# Substitutions in a minibinder against a FecR domain protein

The target was a FecR protein domain-containing protein from Betaproteobacteria, possibly a single domain of it.

Target sequence: MKIISRWFFIALLPIASAFAESSETVGHIQTLQGQAFIQRAGTTLPAAIGAELRKSDQIRTGKPAAVGIVLTDDTTISLGSNSELSLSDYAFEPKQSKFALSLKMIKGTFSYITGQIVKLSPDSARIQTPDATIAVRGTKLLVEIKD

Starting 69-residue minibinder: RLDLDFEEVAQMVKLVDPSGRVLYILAFSDDVEDTKLEGVRPVPAPREEFRRFFDRFQEMLDALRRALQ

Predicted structure:
Amino acid sequence: MKIISRWFFIALLPIASAFAESSETVGHIQTLQGQAFIQRAGTTLPAAIGAELRKSDQIRTGKPAAVGIVLTDDTTISLGSNSELSLSDYAFEPKQSKFALSLKMIKGTFSYITGQIVKLSPDSARIQTPDATIAVRGTKLLVEIKD
Amino acid sequence: RLDLDFEEVAQMVKLVDPSGRVLYILAFSDDVEDTKLEGVRPVPAPREEFRRFFDRFQEMLDALRRALQ
């Protein structure tokens, strides 16, 4: 016979409710090889295929590594080894005419493939690098920043 | 749609800042209005230097394609 001190057993059924994630998701990691990380609001998260991305996230890759991401407007960005990318601003709400795409390529190797933001509102998109700002009008870019 | 061909590159840009940081850009646009650069002036570079950058990028692409299998 065990005697258990009974303060209250609220049976904490595990609240395994799938909480819907925030509507602030701007994209996801589609492909991943090697190690990569998401820096979010002072926290470092490991990257994983299917991981959701939010505005102001920074993605970092190790060596060797490669990451492919897809944004909600179908913008596609690949990161090679030793790369850092910031999703500085993003909005894609065509019904409300809200378009913004601001990427900061800090270092490393990147590909960029145009999505709907550039097609519908080209003045709403910019890629910043340490030495230049790229006003995207084309379909595809390759960028390398070597320190 | 990731079929890239170096012969289809429309712009080749190299920038070098005073600290020695180098920026390479290859743009694949058939449009008359090309990718616009602001802030620094380009420096000349031989086409083979851009080809070596393209080849490093192709190695990254191959890694990503293998990850999709």

The site consisted mostly of β-strands. The binder's second strand paired with target K140–K146 through backbone hydrogen bonds, and its third strand lay by target I134 and R137. Its helix crossed the target sheet from L142 toward T31.

All structures and binding effects described here were computed, and none were measured. Each variant was built on and compared with the reference, meaning the best design up to that point.

## I25V

Our calculations indicated that I25V was roughly neutral toward complex formation. In the binder's second strand, isoleucine touched target I134, while valine touched both I134 and V143. Either β-branched hydrophobic residue seemed to suit this spot, and the starting design remained the reference.

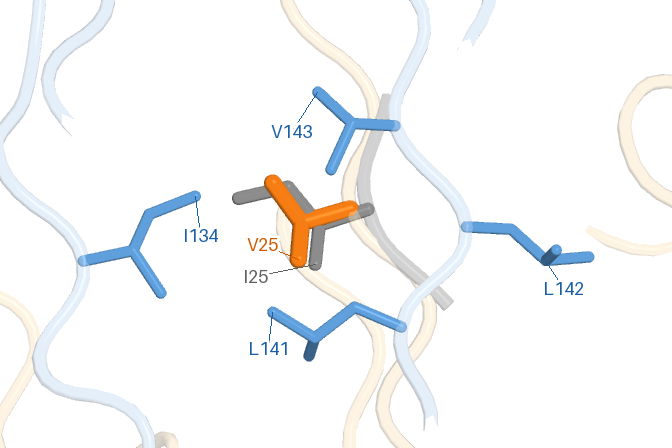
I25V beside target I134, L141, L142 and V143, with the old side chain gray, the new one orange and target residues blue. Dashes in these pictures mark polar contacts in a single prediction; the text counts only contacts that most of the models share.

## E33Y

For this binder, E33Y was predicted to help binding, and it became the reference. The third-strand glutamate had formed a salt bridge with target R137, whereas tyrosine rested against target L141. Elsewhere, binder A67 lost contact with target Q33. An uncharged residue may have suited this partly hydrophobic edge better, even at the price of an ion pair.

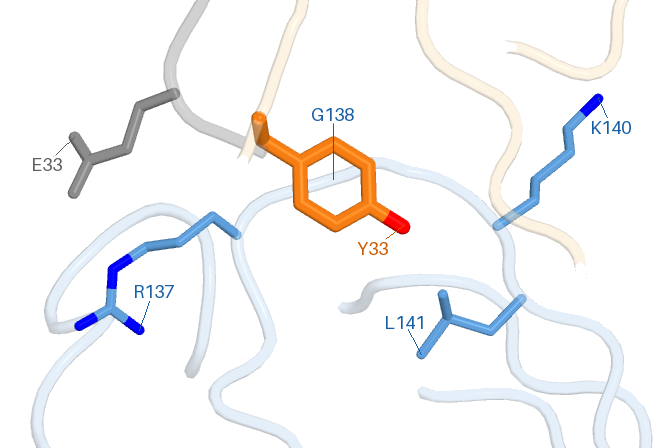
E33Y with target R137, G138, K140 and L141.

## Y24R/F28Y

Basically, Y24R/F28Y pushed predicted binding far downward, and the pair was dropped. Binder Y24, in the second strand, had made a backbone hydrogen bond with target E144 and lain against E144 and K146. Arginine instead formed a salt bridge with target D131, touched P130 and I145, and bonded to the K146 backbone.

In the binder's loop, F28 had made a backbone hydrogen bond with target K140 and contacted K140 and L142, but tyrosine only grazed K140 and L141. The whole binder shifted, separating its L2 from target I113 and its L4 from target L142. Disrupted strand pairing probably contributed, though neither substitution could be blamed individually.

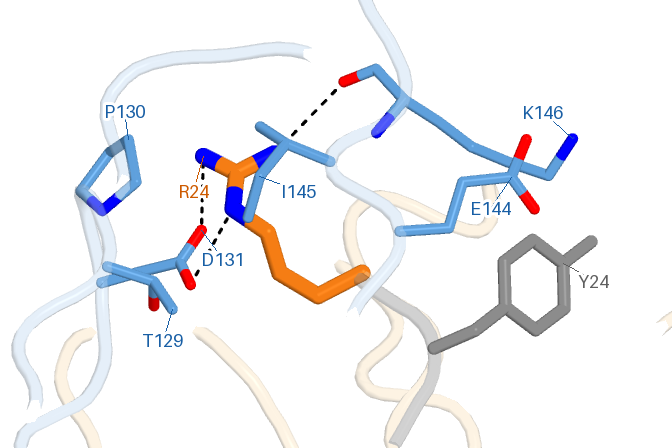
Y24R with target T129, P130, D131, E144, I145 and K146.

## R56S

Our calculations indicated that R56S made little difference to complex formation, so it was not kept. The helix arginine had formed a salt bridge with target E144, and serine found no lasting partner. Binder S29 gained contact with target G138, while binder Y33 lost target L141. The salt bridge appeared dispensable.

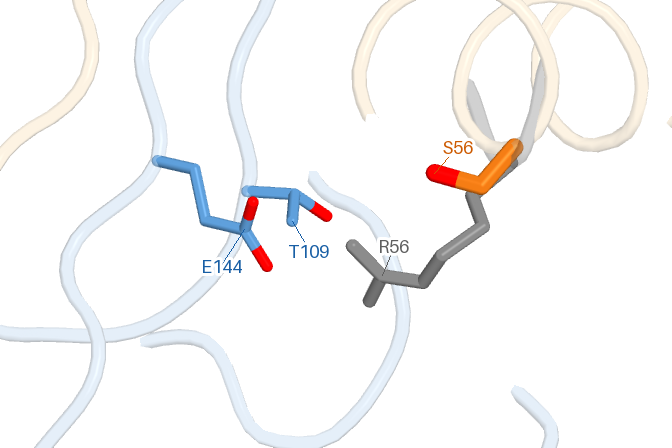
R56S with target T109 and E144.

## Y24F

For this binder, Y24F hindered modelled binding, so tyrosine stayed. Phenylalanine preserved the backbone hydrogen bond with target E144 but lost the packing against E144 and K146. Binder L64 also lost target V67. The hydroxyl may have helped the ring settle between those two charged side chains.

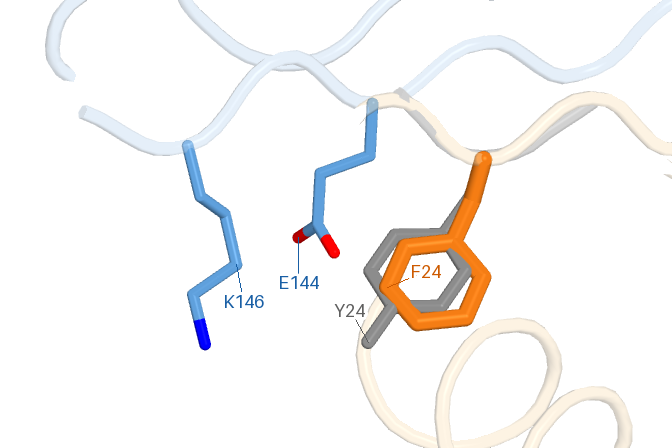
Y24F with target E144 and K146.

## D34V

Basically, D34V pushed predicted binding upward, and it joined E33Y in the reference. This third-strand position only skimmed the target, at A135 before and at A132 and T133 afterward, so its own contacts explained little.

Elsewhere, binder D31 gained a backbone hydrogen bond and packing with target R137, and binder R21 reached target D147, although binder Y33 lost target L141. Valine favors β-structure much more than aspartate does, so it may have steadied the strand for pairing.

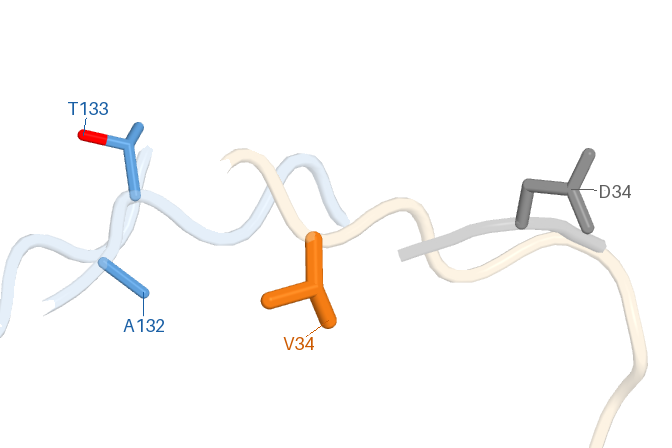
D34V with target A132 and T133, the old binder superimposed on the new pose.

## L26F

Our calculations indicated that L26F disfavored complex formation, and leucine was retained. Both second-strand residues made a backbone hydrogen bond with target L142 and sat against it. Binder M60 gained target L79, while binder R21 lost target D147. These contacts gave no clear cause, though the ring may have fitted poorly among the binder side chains around target L142.

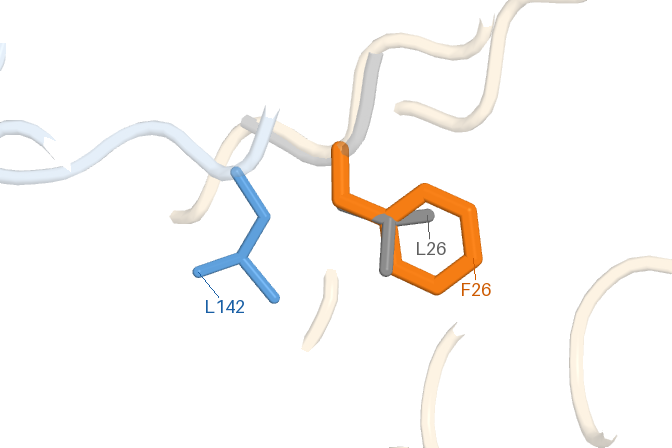
L26F with target L142.

## T35N

For this binder, T35N was computed to be about binding-neutral, and it was not adopted. Both residues joined the third strand to target T133 through a backbone hydrogen bond, which evidently did not require the threonine side chain.

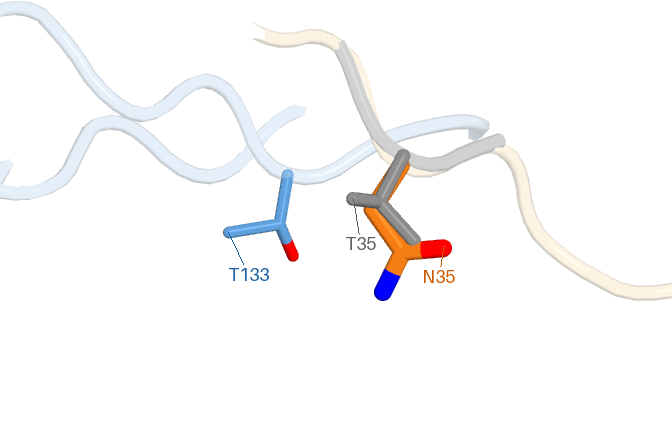
T35N with target T133.

## R56H

Basically, R56H left predicted binding about where it was, and the reference stood. Histidine gave up the helix's salt bridge to target E144 and made no persistent contact in return. As with serine, this suggested that the ion pair added little.

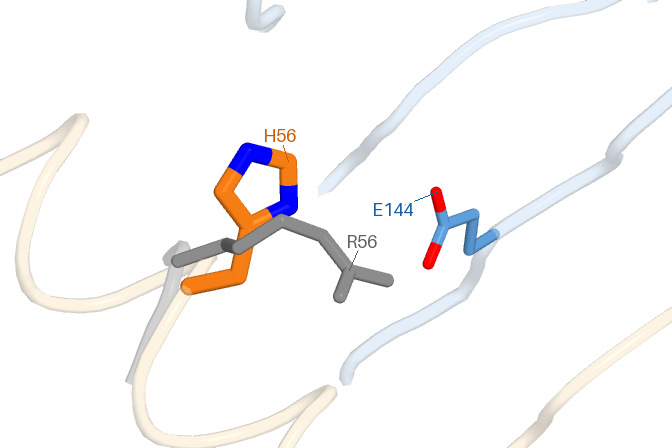
R56H with target E144.

## R21N

Our calculations indicated that R21N was about neutral toward complex formation, so arginine stayed. From the second strand, it had touched target P130, I145 and D147 and formed a salt bridge with D131. Asparagine kept only the D147 contact. The cost of desolvating and ordering a long charged side chain may have offset its extra interactions.

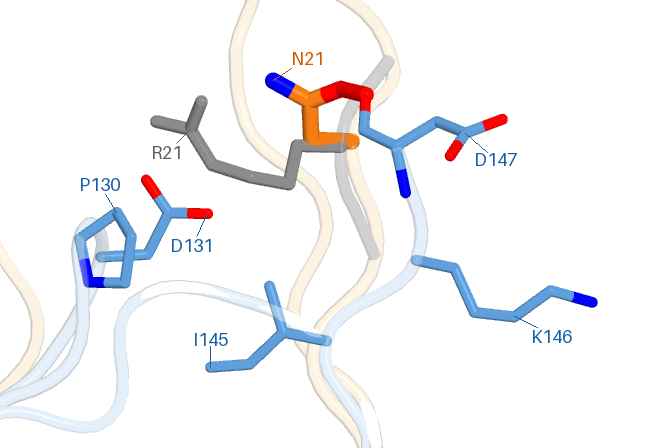
R21N with target P130, D131, I145, K146 and D147.

## A63G

For this binder, A63G was essentially neutral for predicted binding and was not carried forward. Alanine and glycine both merely brushed target Q33 from the helix, so the methyl group probably had little interface role.

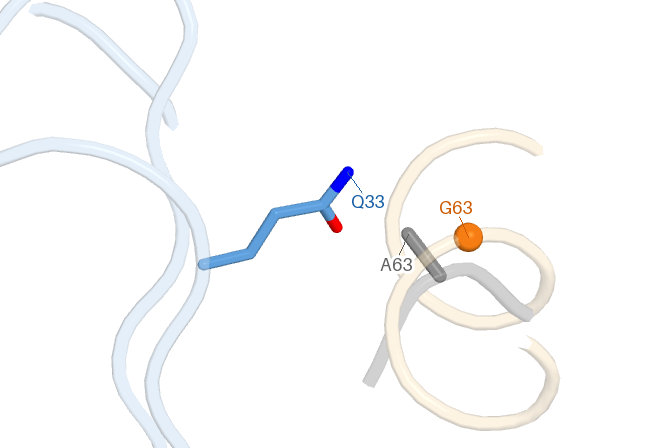
A63G with target Q33.

## D17Y

Basically, D17Y pushed computed binding downward, and it was set aside. The first-strand aspartate had sat against target D131 despite their shared negative charge. Tyrosine kept that contact and removed the apparent repulsion, so the contacts did not explain the decline.

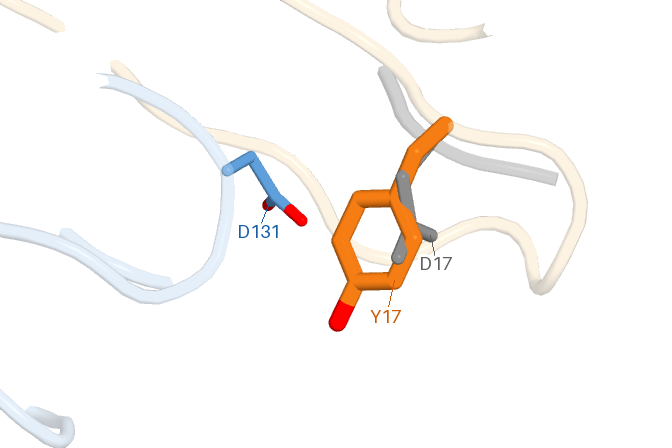
D17Y with target D131.

## L4F/F57A

Our calculations indicated that L4F/F57A favored complex formation, and both substitutions entered the reference. Binder loop residue L4 had touched target K140 and L142, and phenylalanine extended that reach to S111 and I113. In the binder's helix, F57 had covered target T109, F110, S111 and L142, while alanine kept only L142. Binder M60 gained target L79 and F110, and binder F28 gained target L141.

Removing one ring may have made room for another arriving from the loop, with methionine taking over some of the vacated surface. Neither substitution was tested alone, so the credit belonged to the pair.

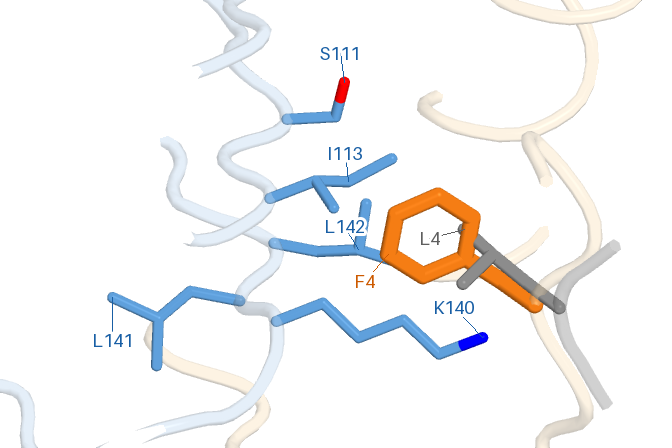
L4F with target S111, I113, K140, L141 and L142.

## D17Y on the L4F/F57A background

For this binder, D17Y was again predicted to hinder binding, and aspartate stayed. As before, tyrosine touched target D131 without the like-charge pairing. The repeat suggested that something about aspartate, perhaps its size or a role within the binder, outweighed any repulsion.

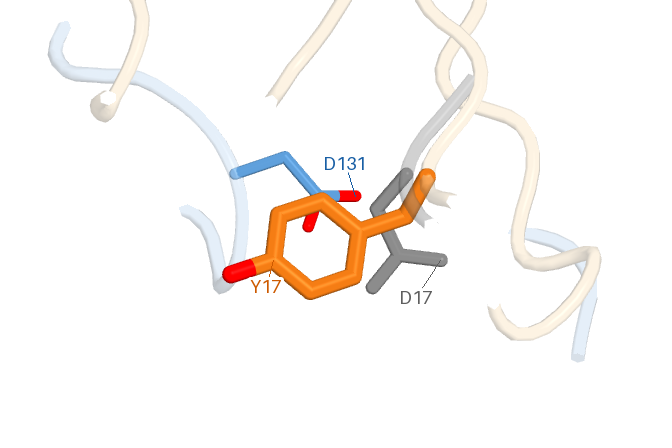
D17Y with target D131.

## V22T/Y33V

Basically, V22T/Y33V moved predicted binding almost nowhere, and the pair was not kept. Both strand positions held their backbone hydrogen bonds, binder 22 with target K146 and binder 33 with target A135. Binder Y24 lost its packing with target E144, and binder D31 lost its backbone bond to target R137. Unless the substitutions offset each other, the earlier E33Y gain may have owed more to removing glutamate than to adding a ring.

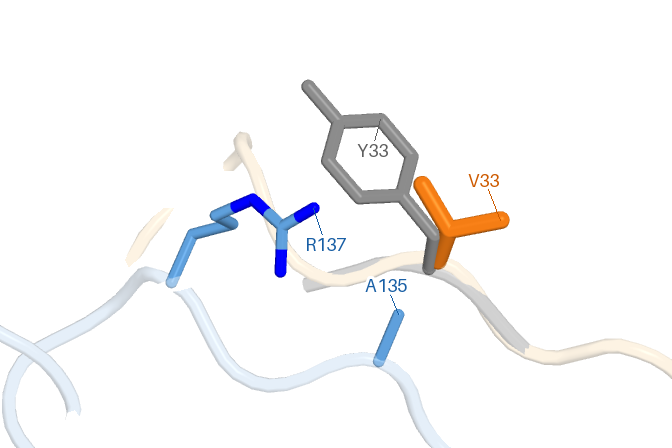
Y33V with target A135 and R137.

## A63T

Our calculations indicated that A63T had little effect on complex formation, leaving the reference unchanged. Threonine turned the helix alanine's glancing contacts with target Q33 and A66 into closer packing, and binder D31 gained a backbone hydrogen bond with target G138. Together with A63G, this suggested a position tolerant of small residues.

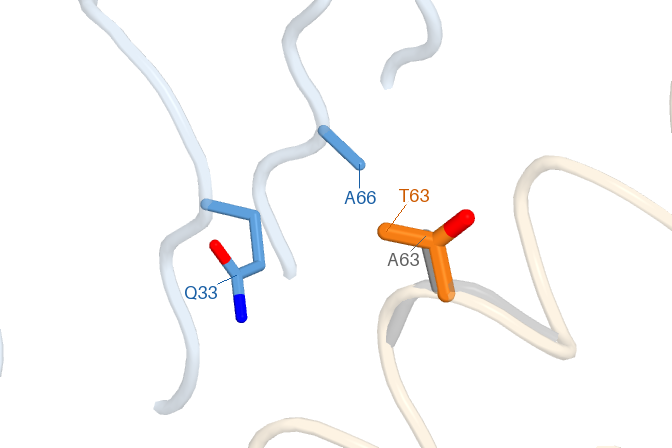
A63T with target Q33 and A66.

## The final design and what the predictions favored

The best design was L4F/E33Y/D34V/F57A. Its predicted binding was far better than that of the start, and its interface was modelled with confidence.

Final sequence: RLDFDFEEVAQMVKLVDPSGRVLYILAFSDDVYVTKLEGVRPVPAPREEFRRFFDRAQEMLDALRRALQ

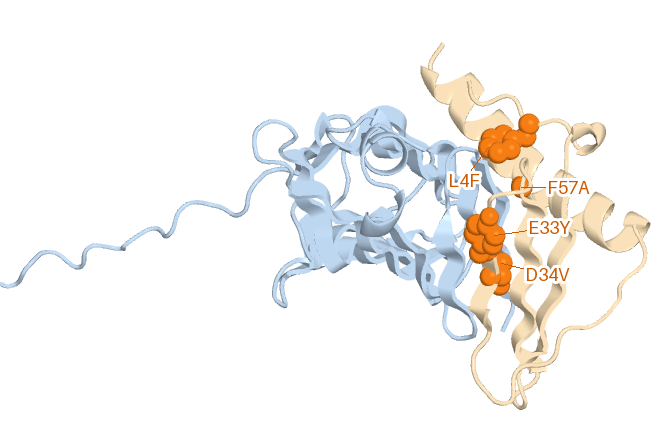
The final complex, with the target pale blue, the binder pale orange and side chains that differ from the start as orange spheres.

The predictions favored a binder that paired with two target strands. Binder positions 22, 24, 26 and 28 made backbone bonds along target K146 to K140, while 31, 33, 35 and 37 followed target R137 to D131. Tyrosine was preferred at binder 24 and leucine at 26, with uncharged, strand-friendly residues at 33 and 34.

They also favored hydrophobic cover across the sheet. Binder F4, L26, F28, F53, F54 and A57 surrounded target L142, with the large residue at 4 and the small one at 57 supported only as a pair. Binder M60, L64 and L68 extended that cover toward target T31, although they were never varied.

Salt bridges from binder 21 and 56 appeared optional, and positions 25, 35 and 63 tolerated modest changes. The changes to avoid, according to the predictions, were removing the hydroxyl from binder Y24, placing phenylalanine at 26 or tyrosine at 17, and disturbing the strand pairing as Y24R/F28Y did.